A loop cysteine, flanked by lysine and glycine, marks the binding site on large ribosomal subunit protein uL24 from Thermosipho melanesiensis. Around it lie further cysteines and strands bearing aromatic and charged side chains. The binder is an antibody Fv.

Target sequence: MARKIKKGDTVKVLSGKDKGKTGEVVTVIPKEDKVVVRGVNIVKRHQRPNAQMRQGGIIEKEAPIYVCKVALVCPSCGQATRVGFRFLDDGRKVRYCKKCGEVIDK

Starting design: VH: QVQLVQSGAEVKKPGASVKVSCKASGYTFEYQLINWVRQAPGQGLEWMGWIFPNDGDSDYAQKVQGRVTMTADTSTSTAYMDLRSLRSDDTAVYYCARRGDEGSRYELDVWGQGTTVTVSS VL: DIVMTQTPLSLSVTPGQPASISCKSSQSLLNRNGKTRLYWYLQKPGQPPQLLIYEASNRASGVPDRFSGSGSGTDFTLKISRVEAEDVGIYYCMQHLIYPITFGQGTKVEIK

Structure prediction before any mutation:
Amino acid sequence: MARKIKKGDTVKVLSGKDKGKTGEVVTVIPKEDKVVVRGVNIVKRHQRPNAQMRQGGIIEKEAPIYVCKVALVCPSCGQATRVGFRFLDDGRKVRYCKKCGEVIDK
Amino acid sequence: QVQLVQSGAEVKKPGASVKVSCKASGYTFEYQLINWVRQAPGQGLEWMGWIFPNDGDSDYAQKVQGRVTMTADTSTSTAYMDLRSLRSDDTAVYYCARRGDEGSRYELDVWGQGTTVTVSS
Amino acid sequence: DIVMTQTPLSLSVTPGQPASISCKSSQSLLNRNGKTRLYWYLQKPGQPPQLLIYEASNRASGVPDRFSGSGSGTDFTLKISRVEAEDVGIYYCMQHLIYPITFGQGTKVEIK
Repeated sequence: MARKIKKGDTVKVLSGKDKGKTGEVVTVIPKEDKVVVRGVNIVKRHQRPNAQMRQGGIIEKEAPIYVCKVALVCPSCGQATRVGFRFLDDGRKVRYCKKCGEVIDK
Repeated sequence: QVQLVQSGAEVKKPGASVKVSCKASGYTFEYQLINWVRQAPGQGLEWMGWIFPNDGDSDYAQKVQGRVTMTADTSTSTAYMDLRSLRSDDTAVYYCARRGDEGSRYELDVWGQGTTVTVSS
Repeated sequence: DIVMTQTPLSLSVTPGQPASISCKSSQSLLNRNGKTRLYWYLQKPGQPPQLLIYEASNRASGVPDRFSGSGSGTDFTLKISRVEAEDVGIYYCMQHLIYPITFGQGTKVEIK
């Protein structure tokens, strides 16, 4: 099943330690088939002191997750869904929700 | 201009199968869902499922899940509804219907003429 | 599944008089975009259903202005301001907030 996930989409995590969480896609990494989702796949990194951060420590940030582990949350019906592609009257190709049938792209 | 034309009436015995066709014209067939809706004599409308001709994906109403297969042939612009293990309560008029254009706020605004399926012993 | 309940199931109307049909859904039909996913159909004798009202209150193209829809949330009404002979048939409400698509039981409108 092909998914089309874009920056700004809300997605739901389908598997792994964050299963069931939802969040906004903040970055898409096409070459790796990965996305970065706000609040998902949080890792800890040791930050040494530097000119911008005088006191180092442990910081948390989102690491990339495979796109196949998320599903789009439809903005119209609110369900995690597969997406399809369709054409509008003006010829634009748009995403649509396979669960409610609404166009996702406006 | 947009039309859905269905196959003719069928008479079947319990346990048999029926395959109803729905030929589309006047639009790009593979880009629009085809829904199937049935109506038993003197009864209301019951949604059965949809087929997306572009990729062959489908979804079926729980009542007919396991007995129905919906397919599409893009080379002939024809959708099919195959209902197996027929029972007397499958006697109905079967309609194919489509949503208007994908950007339209309409629903199920183009309907086939209906196909009467009679299941009797 | 969203249950759609129509009242009355049958309605006999003198020509030129108003008619009103109620439809209630088992849950709100308002989606996250503020659209009310409620539709009205007329099935004239011997014909497939035809769309009258989309998104609760909007007339489909070619539908006479004597037809009007109203309501929100779970309670909806179809009104015919002056019933004509050509309005005879069975009226259905339908929801498509989410699959499966579900219909009301139908309201048969006839001329007395």

All structures and binding outcomes here are computed predictions, not measurements. H: and L: mark the binder's heavy and light chains, each numbered sequentially, and unprefixed residues belong to the target. Each mutant is made from and compared with the template, the best design so far.

## Mutant 1

Does H:Ser104→Tyr/L:Arg32→Leu compromise recognition of the target?

Result: No, predicted recognition improves greatly, and this becomes the template. In CDR-H3, tyrosine lies against Val103 and Lys106, where serine had no lasting partner, and nearby H:Tyr106 engages Glu102 and Val103. In CDR-L1, leucine keeps arginine's backbone hydrogen bond to Ser76 while trading Gly78 for Pro75 and Cys77. Either mutation could help by burying nonpolar surface.

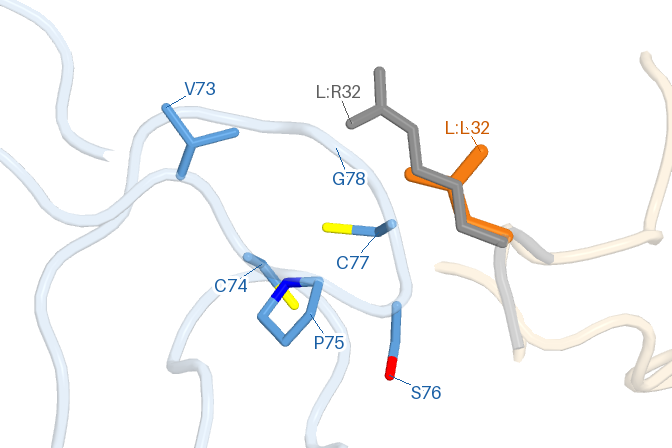
L:Arg32→Leu, with the old side chain gray, the new one orange and target residues Val73 to Gly78 blue. Each close-up shows one of several predicted models, with close polar atoms joined by dashes; only those that persist from model to model count as bonds in the text.

## Mutant 2

What is the expected effect of H:Phe52→Glu/H:Tyr104→Glu/L:Leu32→Tyr?

Result: It is expected to diminish binding greatly. The binder cannot be placed reliably, so its new contacts are unknown. Plausibly, glutamates cannot replace the rings that covered Arg86, Val103 and Lys106, or tyrosine is too bulky beside Ser76.

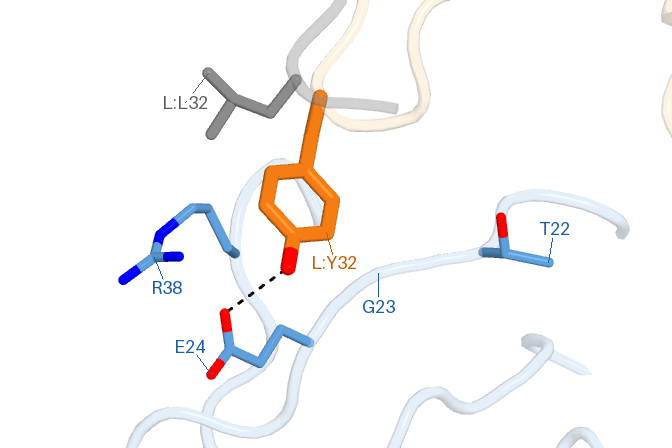
L:Leu32→Tyr with Thr22, Gly23, Glu24 and Arg38, the old binder overlaid on the new pose.

## Mutant 3

What is the net effect of altering the template with H:Tyr31→Phe/H:Asn54→Val/L:Arg37→Lys?

Result: A large net loss in predicted binding. Phenylalanine in CDR-H1 still rests on Phe87, and lysine preserves the salt bridge to Glu102, but valine in CDR-H2 only grazes Phe87, which asparagine pressed against. These modest changes do not readily explain so large a loss.

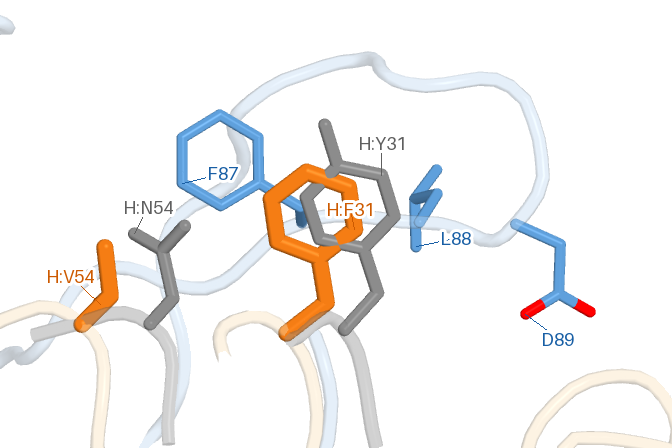
H:Tyr31→Phe/H:Asn54→Val beside Phe87, Leu88 and Asp89.

## Mutant 4

Quick check on H:Tyr31→Leu/L:Tyr99→Gln: gain, loss, or wash?

Result: A large predicted loss, with no trustworthy model of the complex. In the template, H:Tyr31 leans on Phe87, while L:Tyr99 in CDR-L3 covers Lys99, Cys100 and Gly101. Removing both rings probably takes broad, flat contact surfaces from separate parts of the interface.

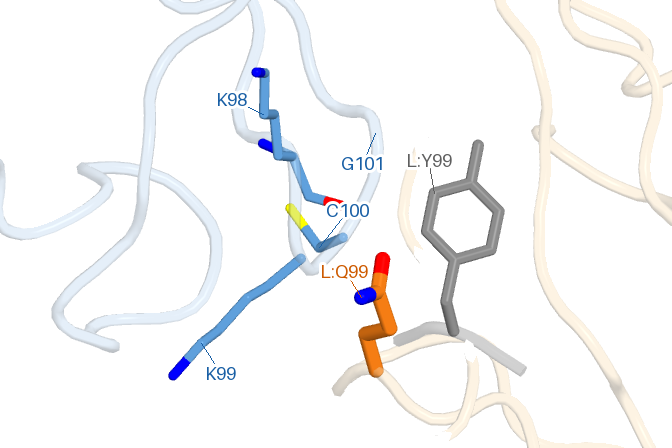
L:Tyr99→Gln with target residues Lys98 to Gly101.

## Mutant 5

Does H:Trp50→Phe/H:Asp57→Trp compromise recognition?

Result: No, predicted recognition is essentially unaffected, and the template stays. In CDR-H2, the smaller ring at H:50 loses Tyr96. The new tryptophan at H:57 gives up a hydrogen bond to Tyr96 and a salt bridge to Lys98, but spreads over both residues and Gly101, which may compensate.

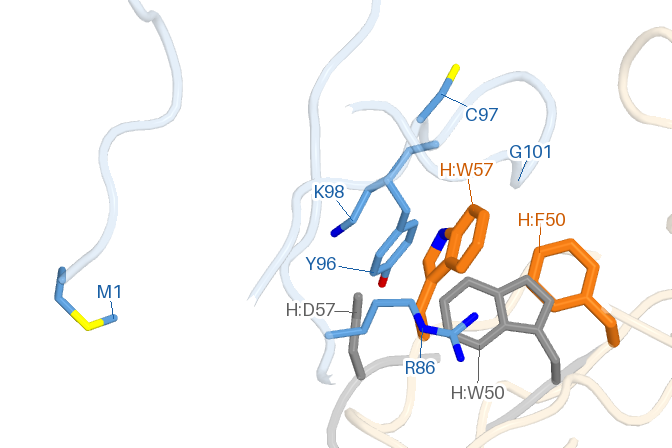
H:Trp50→Phe/H:Asp57→Trp near Arg86, Tyr96, Lys98 and Gly101.

## Mutant 6

How is L:His96→Tyr/L:Tyr99→Trp expected to affect binding?

Result: It is expected to have little effect and is not kept. L:96 only brushes Cys100 either way. Tryptophan retains tyrosine's backbone hydrogen bond to Lys99 and its cover of that loop, extending to Lys98, which suggests that either large aromatic can serve.

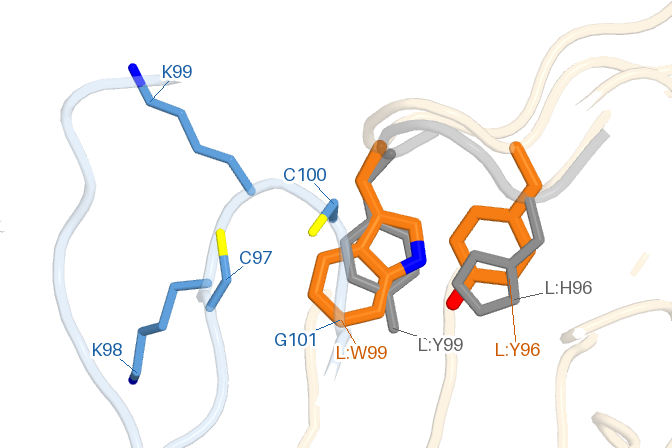
L:His96→Tyr/L:Tyr99→Trp beside target residues Cys97 to Gly101.

## Mutant 7

What is the net effect of H:Leu33→Tyr/L:Arg37→Thr?

Result: A large net loss in modelled binding. Tyrosine keeps leucine's contact with Arg86 and adds a hydrogen bond, but the short, neutral threonine cannot maintain arginine's salt bridge to Glu102. That may be the cost, although H:Tyr31 also leaves Phe87 and H:Trp50 leaves Tyr96.

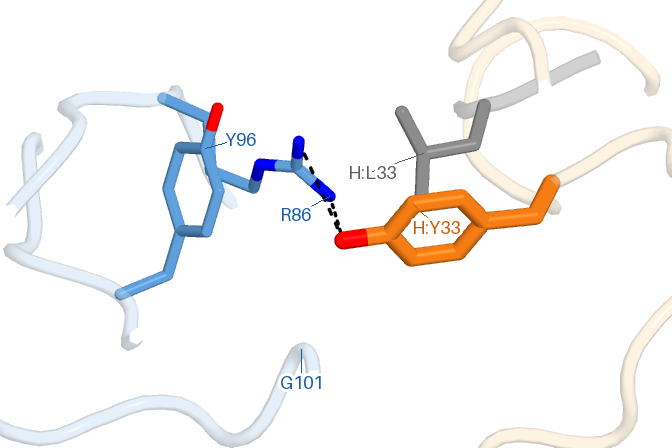
H:Leu33→Tyr with Arg86, Tyr96 and Gly101.

## Mutant 8

Is H:Tyr31→Asp/L:Leu97→Arg/L:Ile98→Gln a gain, a loss, or a wash?

Result: A predicted loss. Aspartate makes a backbone hydrogen bond to Arg86, but forfeits the ring contact with Phe87 and brings negative charge close to Asp89. That seems to outweigh new hydrogen bonds from the formerly marginal CDR-L3 positions, L:Arg97 to the Cys77 backbone and L:Gln98 to Gln79.

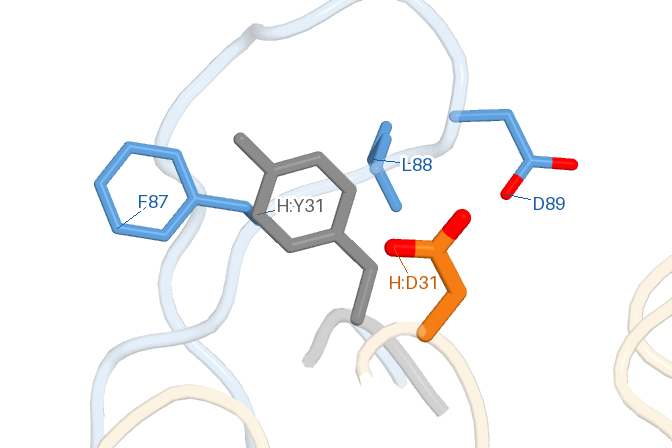
H:Tyr31→Asp beside Phe87, Leu88 and Asp89.

## Mutant 9

Does L:Asn31→His/L:Leu32→Thr compromise recognition?

Result: Yes, predicted recognition is severely compromised, and the binder's position becomes uncertain. Asparagine hydrogen-bonds to Glu102 in the template, while leucine lies along Pro75, Ser76 and Cys77. The bulkier histidine and the shorter, beta-branched threonine may fit these loops poorly.

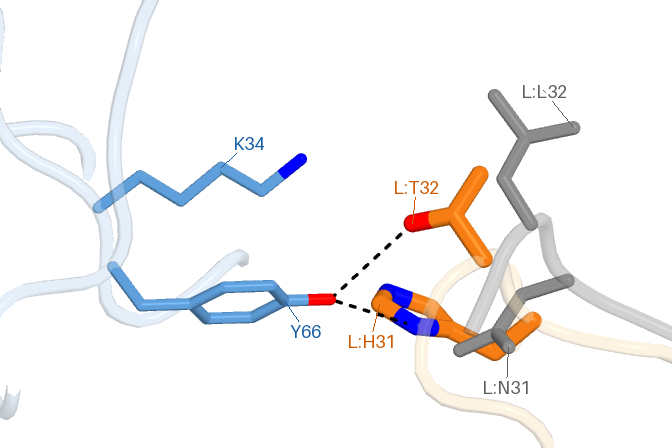
L:Asn31→His/L:Leu32→Thr with Lys34 and Tyr66, the old binder overlaid on the new pose.

## Mutant 10

In short, what should be expected of H:Asp101→Glu/H:Glu107→Val/L:Arg37→Leu?

Result: It is expected to diminish binding greatly. Where aspartate only skimmed Arg86, the longer glutamate reaches Asp89, bonding to its backbone but bringing like charges together. Leucine loses the Glu102 salt bridge, and H:107 has no stable contact either way. Poorer charge pairing is a likely cause.

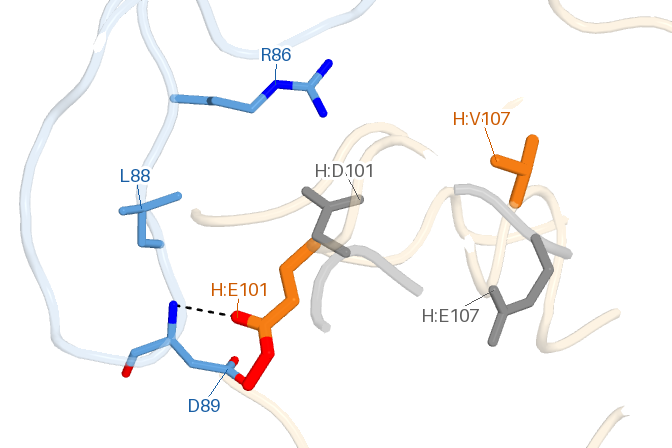
H:Asp101→Glu/H:Glu107→Val with Arg86, Leu88 and Asp89.

## Mutant 11

What is the net effect of giving the template H:Gln32→Tyr/H:Glu102→Arg/L:Asn33→Arg?

Result: A net gain in predicted binding, and this becomes the template. L:Arg33 keeps asparagine's hydrogen bond to Ser76, adds one to the Ile104 backbone, and stretches along Pro75, Ser76 and Lys106 despite the lysine's like charge. That reach may help, though no mutation is tested alone. H:Tyr32 loses glutamine's hydrogen bond to Asp89, and H:102 has no steady partner before or after.

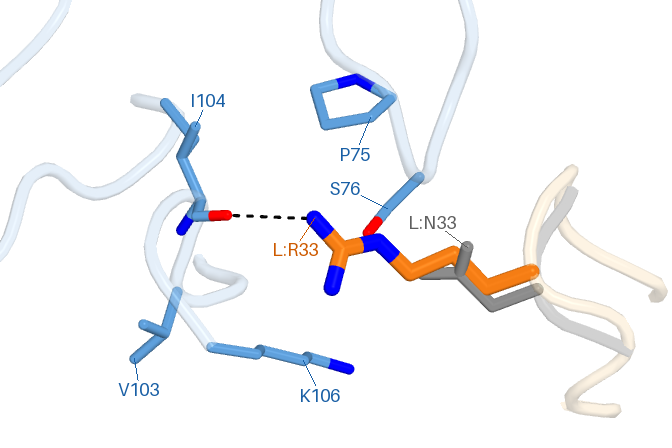
L:Asn33→Arg among Pro75, Ser76, Ile104 and Lys106.

## Mutant 12

Quick check on L:Leu32→Ile/L:Tyr99→Ser: gain, loss, or wash?

Result: A large predicted loss. The backbone hydrogen bonds to Ser76 and Lys99 survive. However, isoleucine loses leucine's close fit from Ser76 to Gly78, and serine rests on Lys99, no longer covering Cys100 and Gly101. Backbone pairing apparently needs side-chain packing around it.

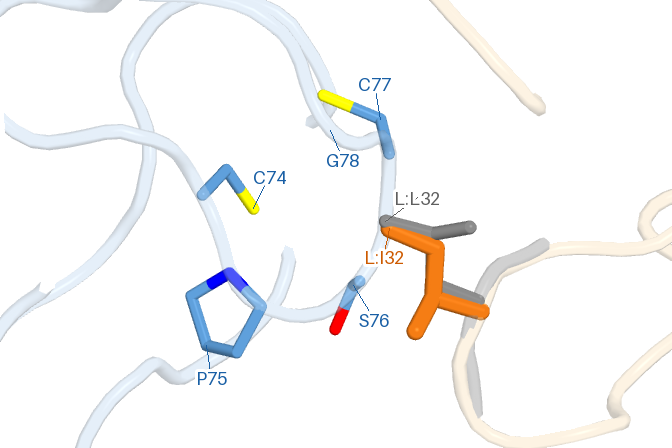
L:Leu32→Ile beside target residues Cys74 to Gly78.

## Mutant 13

Does L:Leu32→His/L:Tyr99→Val compromise recognition?

Result: Yes, predicted recognition is compromised. Histidine reproduces leucine's contacts from Ser76 to Gly78. Valine keeps the backbone bond to Lys99 but, like serine, gives up Cys100 and Gly101. This points toward the missing ring, while histidine's retained packing may explain why the loss is milder than in mutant 12.

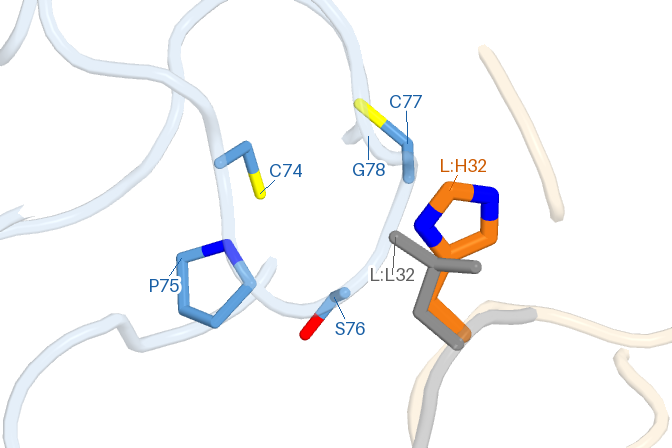
L:Leu32→His beside target residues Cys74 to Gly78.

## Mutant 14

What is the expected effect of H:Phe52→Asn/H:Gly103→Asp?

Result: It is expected to enhance binding and becomes the template. Phenylalanine lay against Arg86, whereas asparagine hydrogen-bonds to Tyr96 and the Phe85 backbone. A small amide, able to donate and accept, seems suited to these polar strand groups. H:103 makes no lasting contact as either residue, so any contribution is presumably indirect.

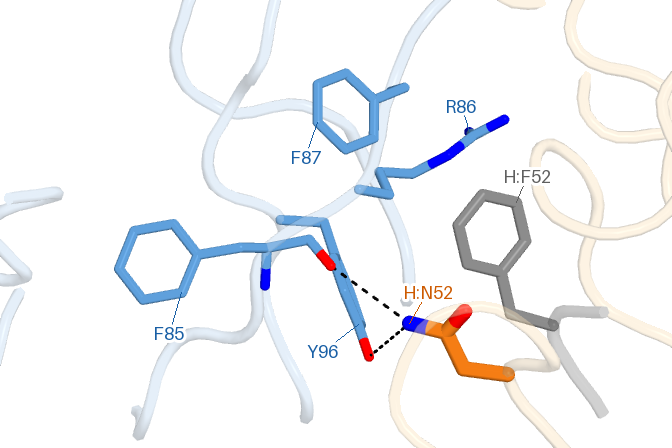
H:Phe52→Asn with Phe85, Arg86, Phe87 and Tyr96.

## Mutant 15

What is the net effect of H:Asp57→Asn/L:His96→Phe?

Result: A large net loss in computed binding. Asparagine replaces the Lys98 salt bridge with a hydrogen bond and packing, while phenylalanine settles on Cys100, which histidine hardly reached. H:Tyr104 also loses Val103. The missing charge may matter, but mutant 5 tolerates its removal, so it is not a full explanation.

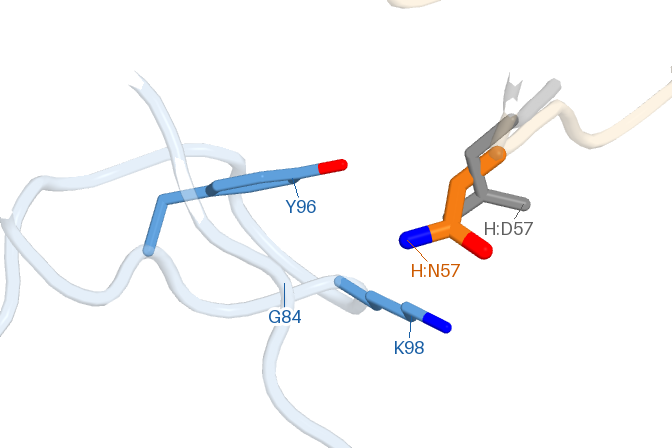
H:Asp57→Asn near Gly84, Tyr96 and Lys98.

## Mutant 16

Is L:Arg33→Trp/L:His96→Thr a gain, a loss, or a wash?

Result: A predicted wash, so the template stays. Tryptophan preserves the Ser76 hydrogen bond and the contacts with Pro75 and Lys106. It loses the bond to Ile104 but also removes the like charge beside Lys106, perhaps an even trade. Threonine, like histidine, only grazes Cys100.

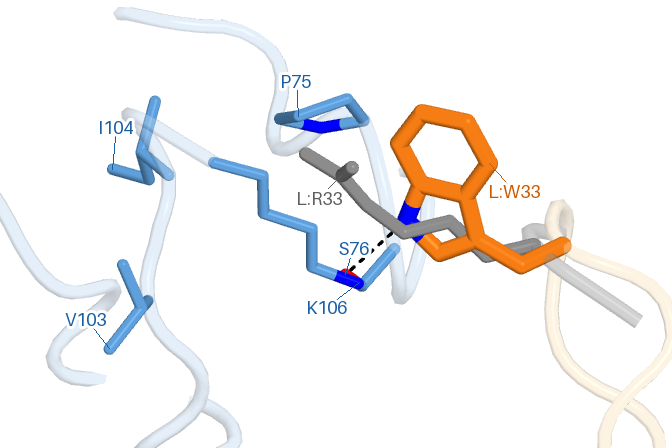
L:Arg33→Trp among Pro75, Ser76, Ile104 and Lys106.

## Which design ranks best?

Mutant 14, which also carries the mutations of mutants 1 and 11, ranks best and is predicted to bind far better than the start.

Final design: VH: QVQLVQSGAEVKKPGASVKVSCKASGYTFEYYLINWVRQAPGQGLEWMGWINPNDGDSDYAQKVQGRVTMTADTSTSTAYMDLRSLRSDDTAVYYCARRGDRDYRYELDVWGQGTTVTVSS VL: DIVMTQTPLSLSVTPGQPASISCKSSQSLLNLRGKTRLYWYLQKPGQPPQLLIYEASNRASGVPDRFSGSGSGTDFTLKISRVEAEDVGIYYCMQHLIYPITFGQGTKVEIK

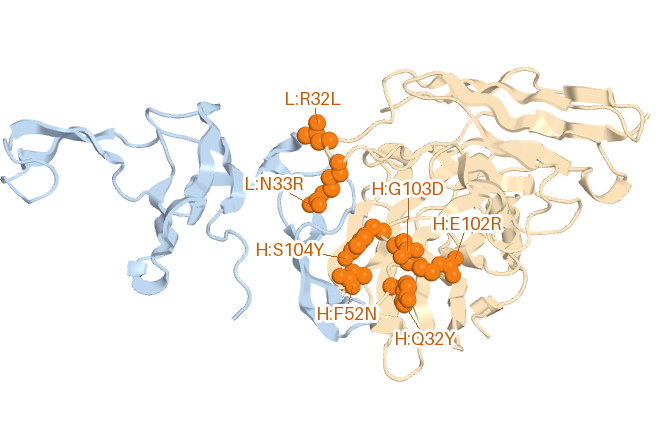
The final complex, with the target pale blue, the binder pale orange and side chains that differ from the start as orange spheres.

## What does this target want from a binder?

Every mutant combines mutations, so single-position preferences are inferences. At the cysteine loops, the predictions favor backbone hydrogen bonds supported by packing: leucine at L:32 against Ser76 and Cys77, and tyrosine or tryptophan at L:99 over Cys100 and Gly101. They also favor arginine or tryptophan at L:33, spanning Pro75 and Lys106, and tyrosine at H:104 on Val103.

Along the strands, they favor tyrosine at H:31 against Phe87 and asparagine at H:52 bonding to Phe85 and Tyr96. The best design pairs L:Arg37 with Glu102, H:Asp57 with Lys98 and H:Asp101 with Arg86.

The predictions argue against small side chains at L:99, beta-branched ones at L:32, replacing L:Arg37, and pushing more negative charge toward Asp89.